Student: The target is a ribosomal protein/NADH dehydrogenase domain-containing protein from Piroplasmida: MPNYKIFPKLPLLSYIEKVHIRYRPGAQNVETCRRLMLMLLNPQIHKKYPQLKYSYELLSYNERPEIHLTVSPNVPLRFYADLYTLEDIHRIIDSHQYKAHVSYTKTHSLEADDGTDD

The starting antibody Fv, numbered sequentially along each chain, is: VH: QVQLVESGGGVVRPGRSLRLSCAASGFTFSDYSMNWVRQAPGKGLEWVAYINWFPNSKYYRDSVKGRFTISRDDSKNTLYLQMNSLRTEDTAVYYCARSDSGGKFYRIGSPPMDVWGLGTTVTVSS VL: DIVMTQSPLSLSVTPGEPASISCRSSQSLQFLGLLQLLDWYLQKPGHSPQLLIYLASNRYSGVPDRFSGSGSGTEYTLKISRVEAEDVGVYYCMQRLLRPYTFGQGTKLEIK

Here is the predicted structure of the unmutated complex.
């Protein structure tokens, strides 16, 4: 009988190369964009993920809010952010992040390689 | 050296076209959003167009929409402004400027236009 | 369009004296309660513009510490603690909250 292995969900942004957020500030249905923007403006996020890049675009007119992600290596995903919570996006990208994680562990020993002292 | 050099300015009659180029060197061009800013003789600065580094979305001031097209070629480190149907009010010095670094100023948001070219002069006269 | 209004439009200053330039926006430039999307530029005579201050109060690399920026919402100030001859030129504020991005009219600084 196989053992159930529960892999903890990889943190949002752990294997994200770049993010673009496009929305109208103050509009209805932009909460997902606002939450992600506040995350990206937090300096600790960039200390934790130094390779993460982002940009944003603030709209003066009504258009659907968008989140563009690129998961490593070079896997583009686009969301109309009015349809998704940040938790939904996290769930959707988790399989892509795990593919990147598996590729990383094949080339690196997580215990030996990530044993760098702090 | 971080450097931007504009070219392609000149004197043309109304209704004609010009293509401006901006050659970038000394930095990773594909990591930066790019701007065109103009200055009419004796006047202040006026933002014209913007192209984002990712995705390459394009934005224009209303007076040039449909006439001007901003573009970039990251393999050539070059920014372009195609100016069609030129009018006398388009007469100005045109500057390119980089902004919005992909990651260099994460802690406090994206940087503004931190490096500017020397400008190229466009004169539209009858 | 967000209108940016500078005051004064012209300023004559004795070397070594302070200078202050105001910039007012037609609407708040605050984003997410964290950032003031307002920058300051200097255009020296015969030169292209150069960045001085970004996000209202951050000095760009290589800008002397006699330059400082402050403000929030709709009111912003650039201060020069001791004006030097090299500070002459036209100062512009610019908002980058909403497109089209817009500049103030400029403030010409001269030495008496």
């Amino acid at each position: 009988m196989p053992n159930y292995k529960i892999f903890p969900k990889l943190p949002l942004l752990s294997y994200i190369e770049k993010v673009h957020i496009r929305y109208r500030p103050g509009a209805q249905n932009v909460e997902t964009c606002r939450r992600l923007m506040l995350m990206l403006l937090n300096p600790q996020i960039h200390k934790k993920y130094p390779q993460l890049k982002y940009s944003y675009e603030l709209l003066s007119y009504n258009e659907r809010p968008e989140i563009h992600l690129t998961v490593s290596p070079n896997v583009p995903l686009r969301f109309y952010a009015d349809l998704y919570t940040l938790e939904d996006i996290h769930r959707i990208i988790d399989s892509h992040q795990y593919k990147a994680h598996v590729s990383y562990t094949k080339t690196h020993s997580l215990e030996a390689d990530d044993g760098t002292d702090d | 050296q971080v450097q931007l050099v504009e070219s392609g300015g000149g004197v043309v009659r109304p209704g004609r076209s010009l293509r401006l180029s901006c050659a970038a060197s000394g930095f990773t061009f594909s990591d930066y959003s790019m701007n065109w800013v103009r200055q009419a003789p004796g006047k202040g600065l006026e933002w014209v167009a913007y192209i984002n580094w990712f995705p390459n979305s394009k934005y224009y001031r209303d007076s040039v929409k449909g006439r001007f097209t901003i573009s970039r070629d990251d393999s050539k480190n070059t920014l372009y402004l195609q100016m069609n149907s030129l009018r006398t009010e388009d007469t100005a010095v045109y500057y390119c400027a980089r902004s919005d670094s992909g990651g260099k100023f994460y802690r406090i948001g994206s940087p503004p236009m931190d490096v500017w070219g020397l400008g190229t002069t466009v004169t539209v006269s009858s | 369009d967000i209108v940016m209004t500078q005051s004064p439009l012209s300023l004559s200053v004795t070397p070594g004296e302070p200078a202050s330039i105001s910039c007012r926006s037609s609407q708040s430039l605050q984003f997410l309660g964290l950032l003031q999307l307002l920058d300051w530029y200097l255009q020296k005579p015969g030169h292209s513009p150069q960045l001085l201050i970004y996000l209202a109060s951050n000095r760009y690399s290589g800008v002397p510490d006699r330059f400082s920026g402050s403000g929030s919402g709709t009111e912003y100030t650039l201060k020069i603690s001791r004006v030097e001859a090299e500070d002459v030129g036209v100062y512009y504020c610019m908002q980058r909250l909403l497109r089209p991005y817009t500049f103030g009219q400029g403030t010409k600084l001269e030495i008496k």

Where do they meet?

Tutor: All structures and outcomes here are computed, with no experimental confirmation. Heavy-chain CDR-H2 lies against the target's strands, around Lys18 to His20 and Lys53 to Glu57. Light-chain CDR-L1 covers a largely hydrophobic patch including target Met37, Leu38 and Leu41, while CDR-H3 reaches target His46.

Student: Heavy-chain Phe54 rests against target Lys18, Val19, His20 and His68, with backbone hydrogen bonds to His20 and Ser55. Is the antibody a worse binder after Phe54Met?

Tutor: Yes, it is predicted to bind far worse, so the start remains our working design. The mutant cannot be placed reliably on the target. A flexible methionine probably replaces the flat ring poorly beside those histidines.

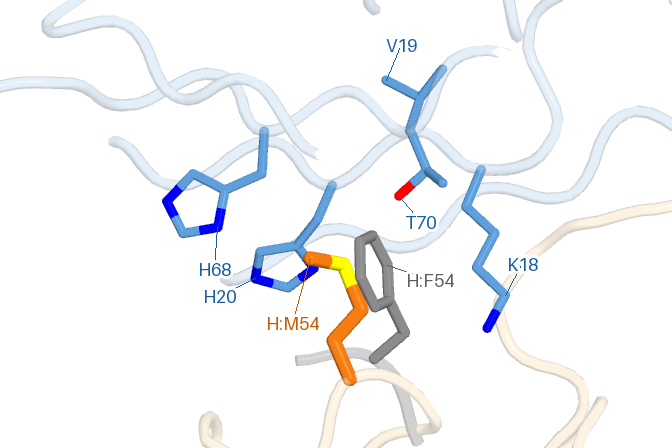
Heavy-chain Phe54Met, with the old side chain gray, the new one orange, and target Lys18, Val19, His20 and His68 blue. Here and below, any dashes link polar atoms that lie close in one sampled model; only those that persist from model to model count as bonds in the text.

Student: Another mutant combines heavy-chain Phe54Gln, Tyr59Trp and Ser101Ile. Tyr59 hydrogen-bonds to target Glu57, and Ser101 grazes target Tyr54. Is binding increased, decreased or unchanged?

Tutor: Greatly decreased in the prediction, with no dependable pose, so all are dropped. Losing the Phe54 ring or the Tyr59 hydroxyl could matter, but their effects cannot be separated here.

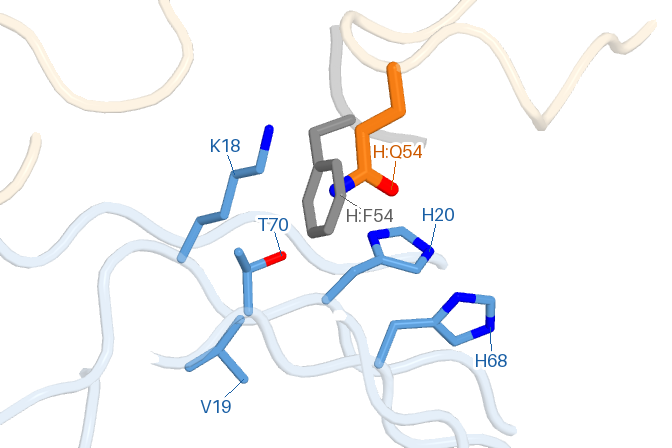
Heavy-chain Phe54Gln, laid onto the earlier design's pose, with target Lys18, Val19, His20 and His68.

Student: Heavy-chain Arg107, in CDR-H3, only brushes target Leu41 and Pro43. Does Arg107Ile improve recognition?

Tutor: No, predicted recognition is about the same, and arginine stays. Isoleucine still brushes Leu41. Elsewhere, heavy-chain Pro55 gains contact with target His68, while heavy-chain Asn52 loses its hydrogen bond to target Ser55. Position 107 seems peripheral.

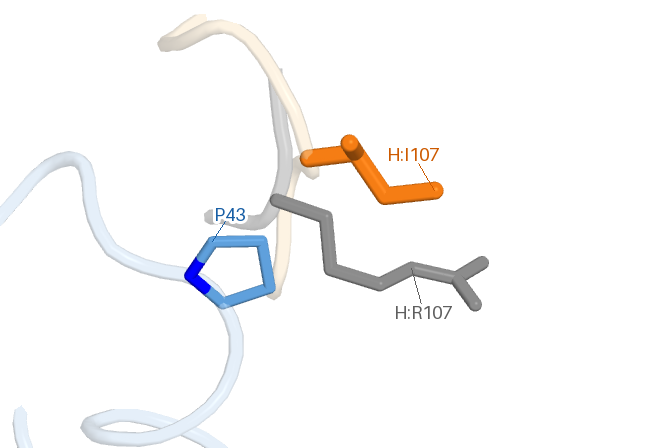
Heavy-chain Arg107Ile with target Pro43.

Student: Light-chain Leu32 sits against target Arg34 and Leu38. With Leu32Asp, plus heavy-chain Ser101Tyr and Arg107Phe at those marginal contacts, does the mutant bind less or more avidly?

Tutor: Far less avidly, by prediction, and it is discarded. No trustworthy pose emerges. A carboxylate beside hydrophobic Leu38 may be costly despite nearby Arg34, though the new heavy-chain rings could also interfere.

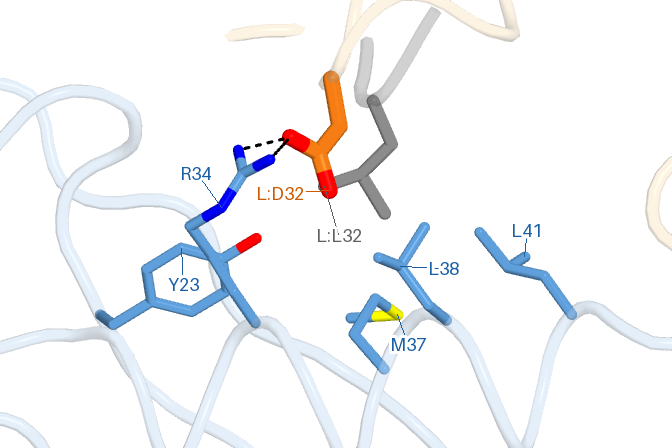
Light-chain Leu32Asp with target Arg34, Met37, Leu38 and Leu41.

Student: Heavy-chain Gly103 has no stable contact, while light-chain Phe31 nestles against target Tyr23, Met37, Tyr56 and Leu58. After Gly103Arg and Phe31Leu, does the antibody attach better?

Tutor: Yes, it is expected to attach better, and this becomes the working design. Arg103 meets target Lys53, although both are positive. Leu31 touches target Pro25 and Leu58, giving up the ring's other partners, and heavy-chain Asn52 loses its bond to target Ser55. These contacts do not readily explain the gain.

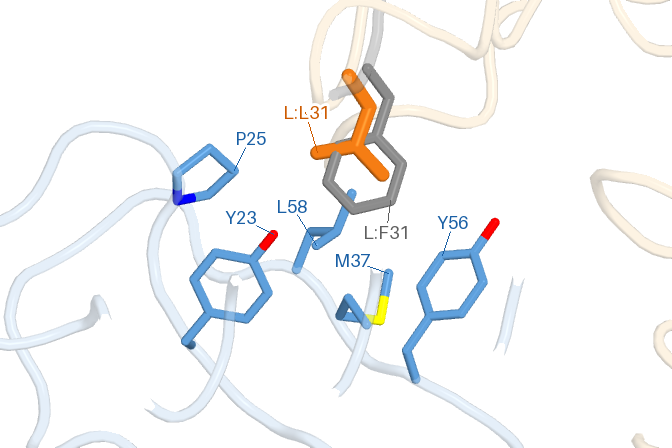
Light-chain Phe31Leu with target Tyr23, Pro25, Met37, Tyr56 and Leu58.

Student: Heavy-chain Pro55 touches target His20, while heavy-chain Ile108 and Gly109 skim target Leu41. Is binding worse after Pro55Ile, Ile108Gln and Gly109Gln?

Tutor: No, modelled binding is better, and all three carry forward. Ile55 spans target His20 and His68, Gln109 hydrogen-bonds to target Tyr54, and Gln108 has no consistent partner. Heavy-chain Ser57 and Tyr59 gain hydrogen bonds to target Glu57 and Arg22 respectively, while heavy-chain Phe54 loses its backbone bonds. Fuller packing and new polar contacts plausibly help, but no single mutation can take the credit.

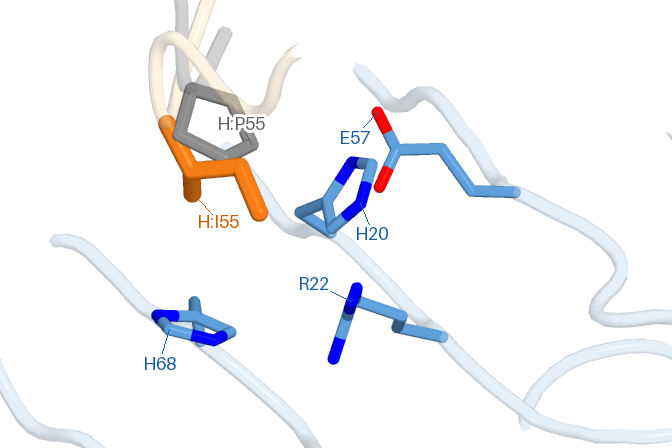
Heavy-chain Pro55Ile with target His20, Arg22, Glu57 and His68.

Student: Heavy-chain Phe54 still covers its patch, and heavy-chain Phe105 just reaches target His46. How would you classify the effect of Phe54Leu with Phe105Tyr?

Tutor: Predicted binding decreases, so neither is kept. Leu54 retains target Lys18 and His20 but loses Val19 and His68, and Tyr105 makes no lasting contact. Together with the methionine and glutamine mutants, this suggests that position 54 needs its ring.

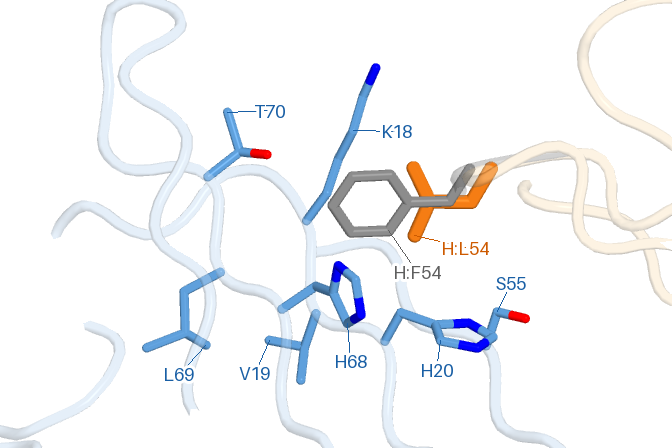
Heavy-chain Phe54Leu with target Lys18, Val19, His20 and His68.

Student: Heavy-chain Ile55 lies against target His20 and His68, and light-chain Leu97 grazes target Leu58. Do Ile55Thr and Leu97Gly improve recognition?

Tutor: No, computed recognition worsens, and both are dropped. Thr55 and Gly97 keep the same partners, but heavy-chain Ser57 loses its hydrogen bond to target Glu57. Threonine offers less hydrophobic surface, and glycine may loosen CDR-L3; either could contribute.

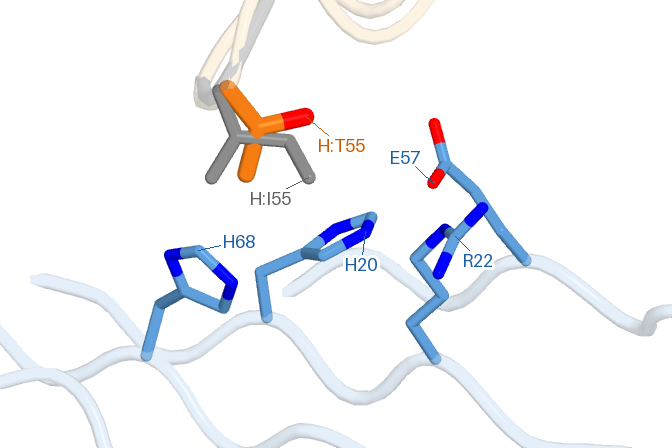
Heavy-chain Ile55Thr with target His20, Arg22, Glu57 and His68.

Student: Heavy-chain Tyr50 lightly touches target Glu57, as light-chain Leu34 does target Leu38 and Leu41. Does the Tyr50Phe, Leu34Arg mutant bind less or more avidly?

Tutor: About equally avidly, as modelled, so the working design stands. Phe50 remains marginal, and Arg34 of the light chain leans on target Leu38. The hydroxyl seems dispensable, and arginine's hydrocarbon stem may stand in for leucine.

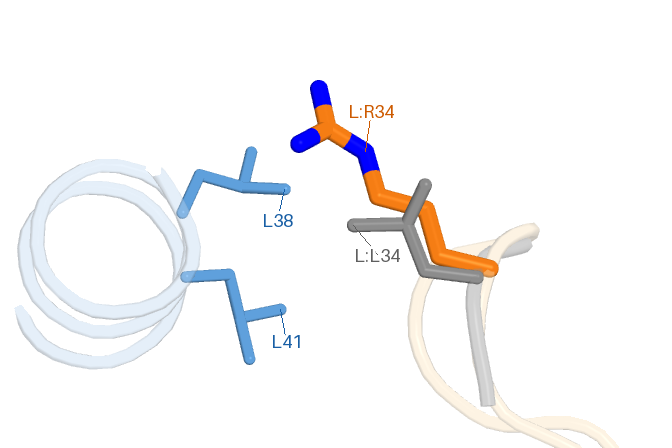
Light-chain Leu34Arg with target Leu38 and Leu41.

Student: Heavy-chain Trp53 spreads across target Lys18, Lys53, Tyr54 and Ser55, while heavy-chain Tyr106 now just brushes target Pro43. After Trp53Glu and Tyr106Phe, does the antibody attach better?

Tutor: No, it is predicted to attach far less well, and neither is retained. Glu53 merely grazes Ser55, although Phe106 gains target His46. Glutamate might look suited to the nearby lysines, yet it forms no salt bridge. Losing tryptophan's broad surface is the likelier cause.

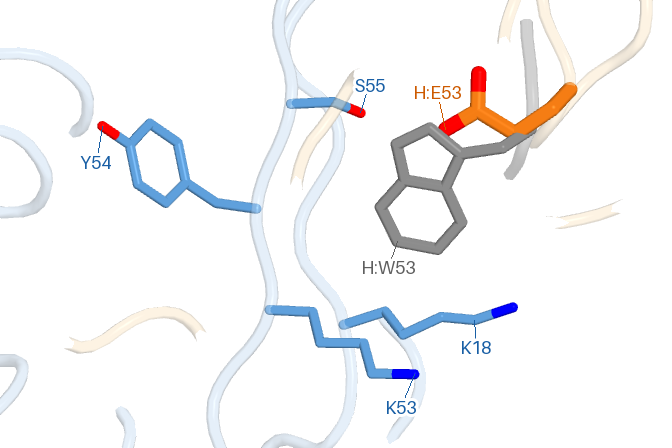
Heavy-chain Trp53Glu with target Lys18, Lys53, Tyr54 and Ser55.

Student: Light-chain Leu31 currently contacts target Pro25, Tyr56 and Leu58. Is binding worse after the reversal Leu31Phe?

Tutor: No, predicted binding is better, and this becomes the working design. The ring gives up Pro25 but recovers target Tyr23 and Met37, and heavy-chain Gln108 gains contact with target His46. Phenylalanine apparently fills this patch better. Leucine arrived alongside heavy-chain Gly103Arg, a reminder that a successful pair need not contain two helpful mutations.

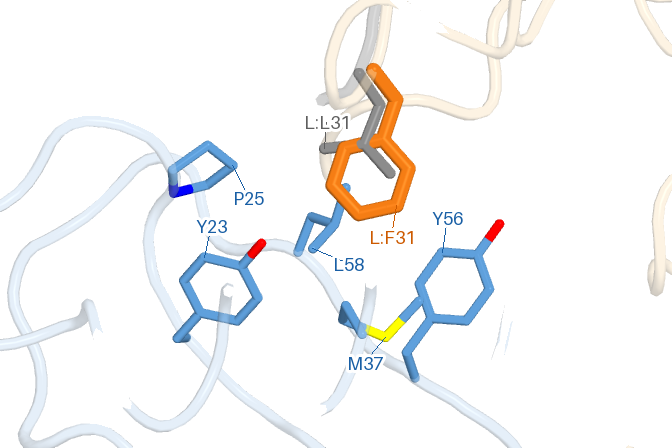
Light-chain Leu31Phe with target Tyr23, Pro25, Met37, Tyr56 and Leu58.

Student: Heavy-chain Ser101 now skims target Lys53. Does Ser101Asp leave binding increased, decreased or unchanged?

Tutor: Decreased, in the prediction, so serine stays. Aspartate finds no stable partner, and heavy-chain Lys104 loses its contacts with target His46 and Tyr54 and its hydrogen bond to the Leu52 backbone. The new charge may draw Lys104 away or reshape the loop.

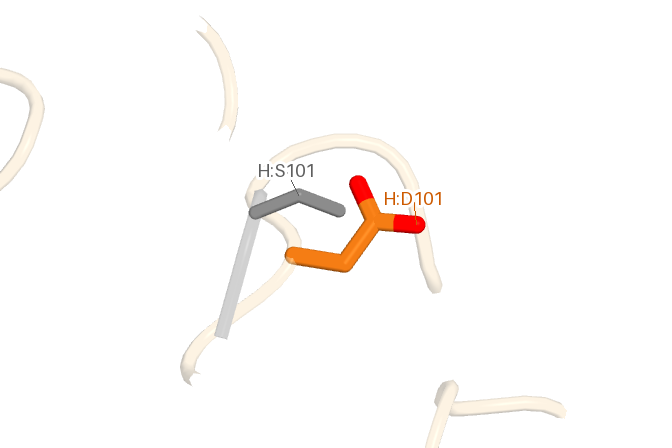
Heavy-chain Ser101Asp, with no target residue close enough to be drawn.

Student: Heavy-chain Ser57 hydrogen-bonds to target Glu57. Does Ser57Thr improve recognition?

Tutor: No, modelled recognition worsens, and the mutation is dropped. The hydrogen bond survives, but light-chain Arg99 loses contact with Glu57. The added methyl group may disturb the arrangement around that glutamate.

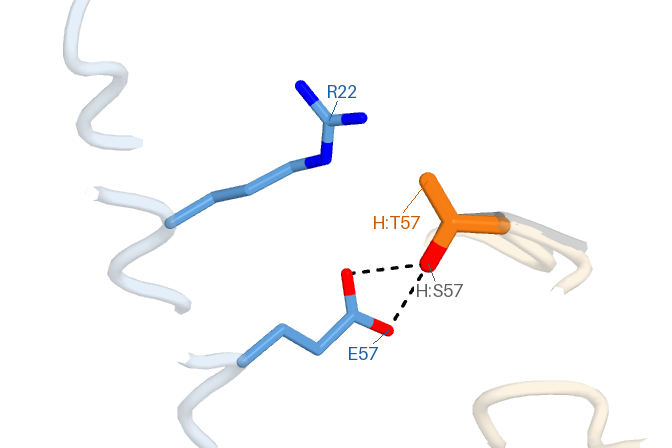
Heavy-chain Ser57Thr with target Arg22 and Glu57.

Student: Heavy-chain Gly102 makes only glancing contact with target Lys53 and Tyr54. Does the Gly102Tyr mutant bind less or more avidly?

Tutor: Far less avidly, as computed, so glycine stays. Tyrosine rests on Lys53, and heavy-chain Trp53 gains a hydrogen bond to target Ser55. However, heavy-chain Asn52 loses its own bond to Ser55, and heavy-chain Lys104 loses target His46 and Leu52. The loop probably needs glycine's small size or flexibility.

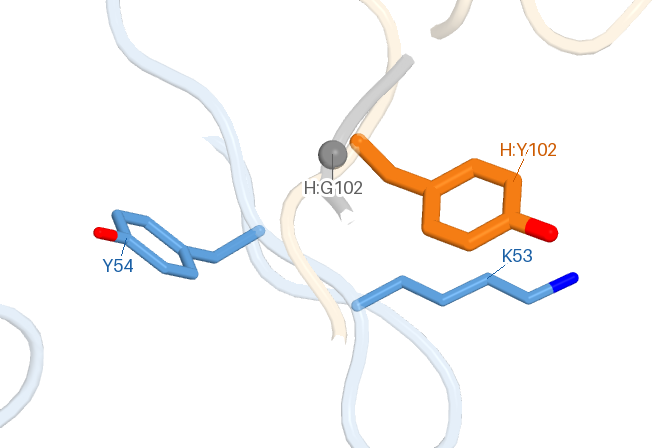
Heavy-chain Gly102Tyr with target Lys53 and Tyr54.

Student: Heavy-chain Ile55 still touches target His20 and His68. After Ile55His, does the antibody attach better?

Tutor: No, it is expected to attach far less well, and isoleucine stays. Histidine keeps both partners, but heavy-chain Asn52 loses target Ser55, heavy-chain Tyr59 loses target Leu59, and light-chain Arg99 loses target Glu57. A new backbone bond between heavy-chain Phe54 and target Lys18 does not compensate. As with threonine, a more polar side chain seems to unsettle neighbouring contacts.

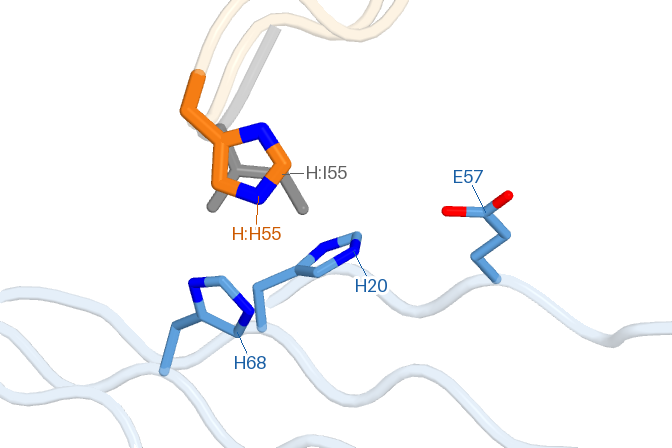
Heavy-chain Ile55His with target His20, Glu57 and His68.

Student: Which design is best overall?

Tutor: The one carrying heavy-chain Pro55Ile, Gly103Arg, Ile108Gln and Gly109Gln, with the original light chain. It is predicted to bind far better than the start, with a confidently modelled interface: VH: QVQLVESGGGVVRPGRSLRLSCAASGFTFSDYSMNWVRQAPGKGLEWVAYINWFINSKYYRDSVKGRFTISRDDSKNTLYLQMNSLRTEDTAVYYCARSDSGRKFYRQQSPPMDVWGLGTTVTVSS VL: DIVMTQSPLSLSVTPGEPASISCRSSQSLQFLGLLQLLDWYLQKPGHSPQLLIYLASNRYSGVPDRFSGSGSGTEYTLKISRVEAEDVGVYYCMQRLLRPYTFGQGTKLEIK

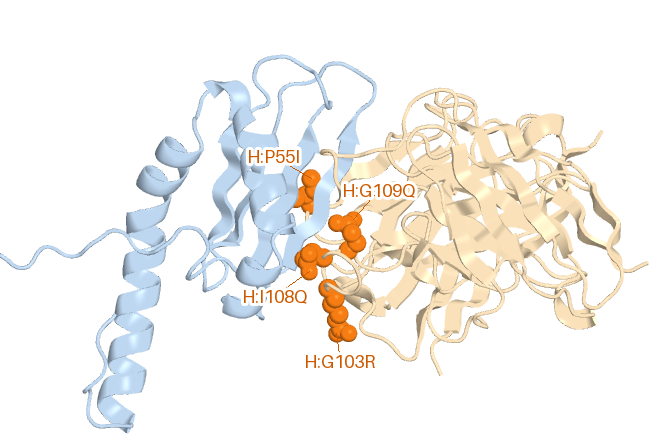
The final complex, with the target pale blue, the antibody pale orange, and side chains that differ from the start as orange spheres.

Student: What does this target want from a binder?

Tutor: The predictions favor aromatic anchors: heavy-chain Trp53 and Phe54 on the strands, and light-chain Phe31 against target Tyr23, Met37, Tyr56 and Leu58. Beside them, they favor aliphatic side chains at heavy-chain 55 and light-chain 32.

Polar contacts complete the modelled interface. Heavy-chain Ser57 and Tyr59 hydrogen-bond to target Glu57, while heavy-chain Lys104, Gln108 and Gln109 gather around target Tyr54. The glutamines, like heavy-chain Arg103, are supported only in combination with other mutations.

The predictions argue against replacing the anchor rings, adding acids merely because a target lysine or arginine is near, and enlarging heavy-chain Ser57 or Gly102. Small neutral residues there and at heavy-chain 101 appear to let their neighbours reach the target.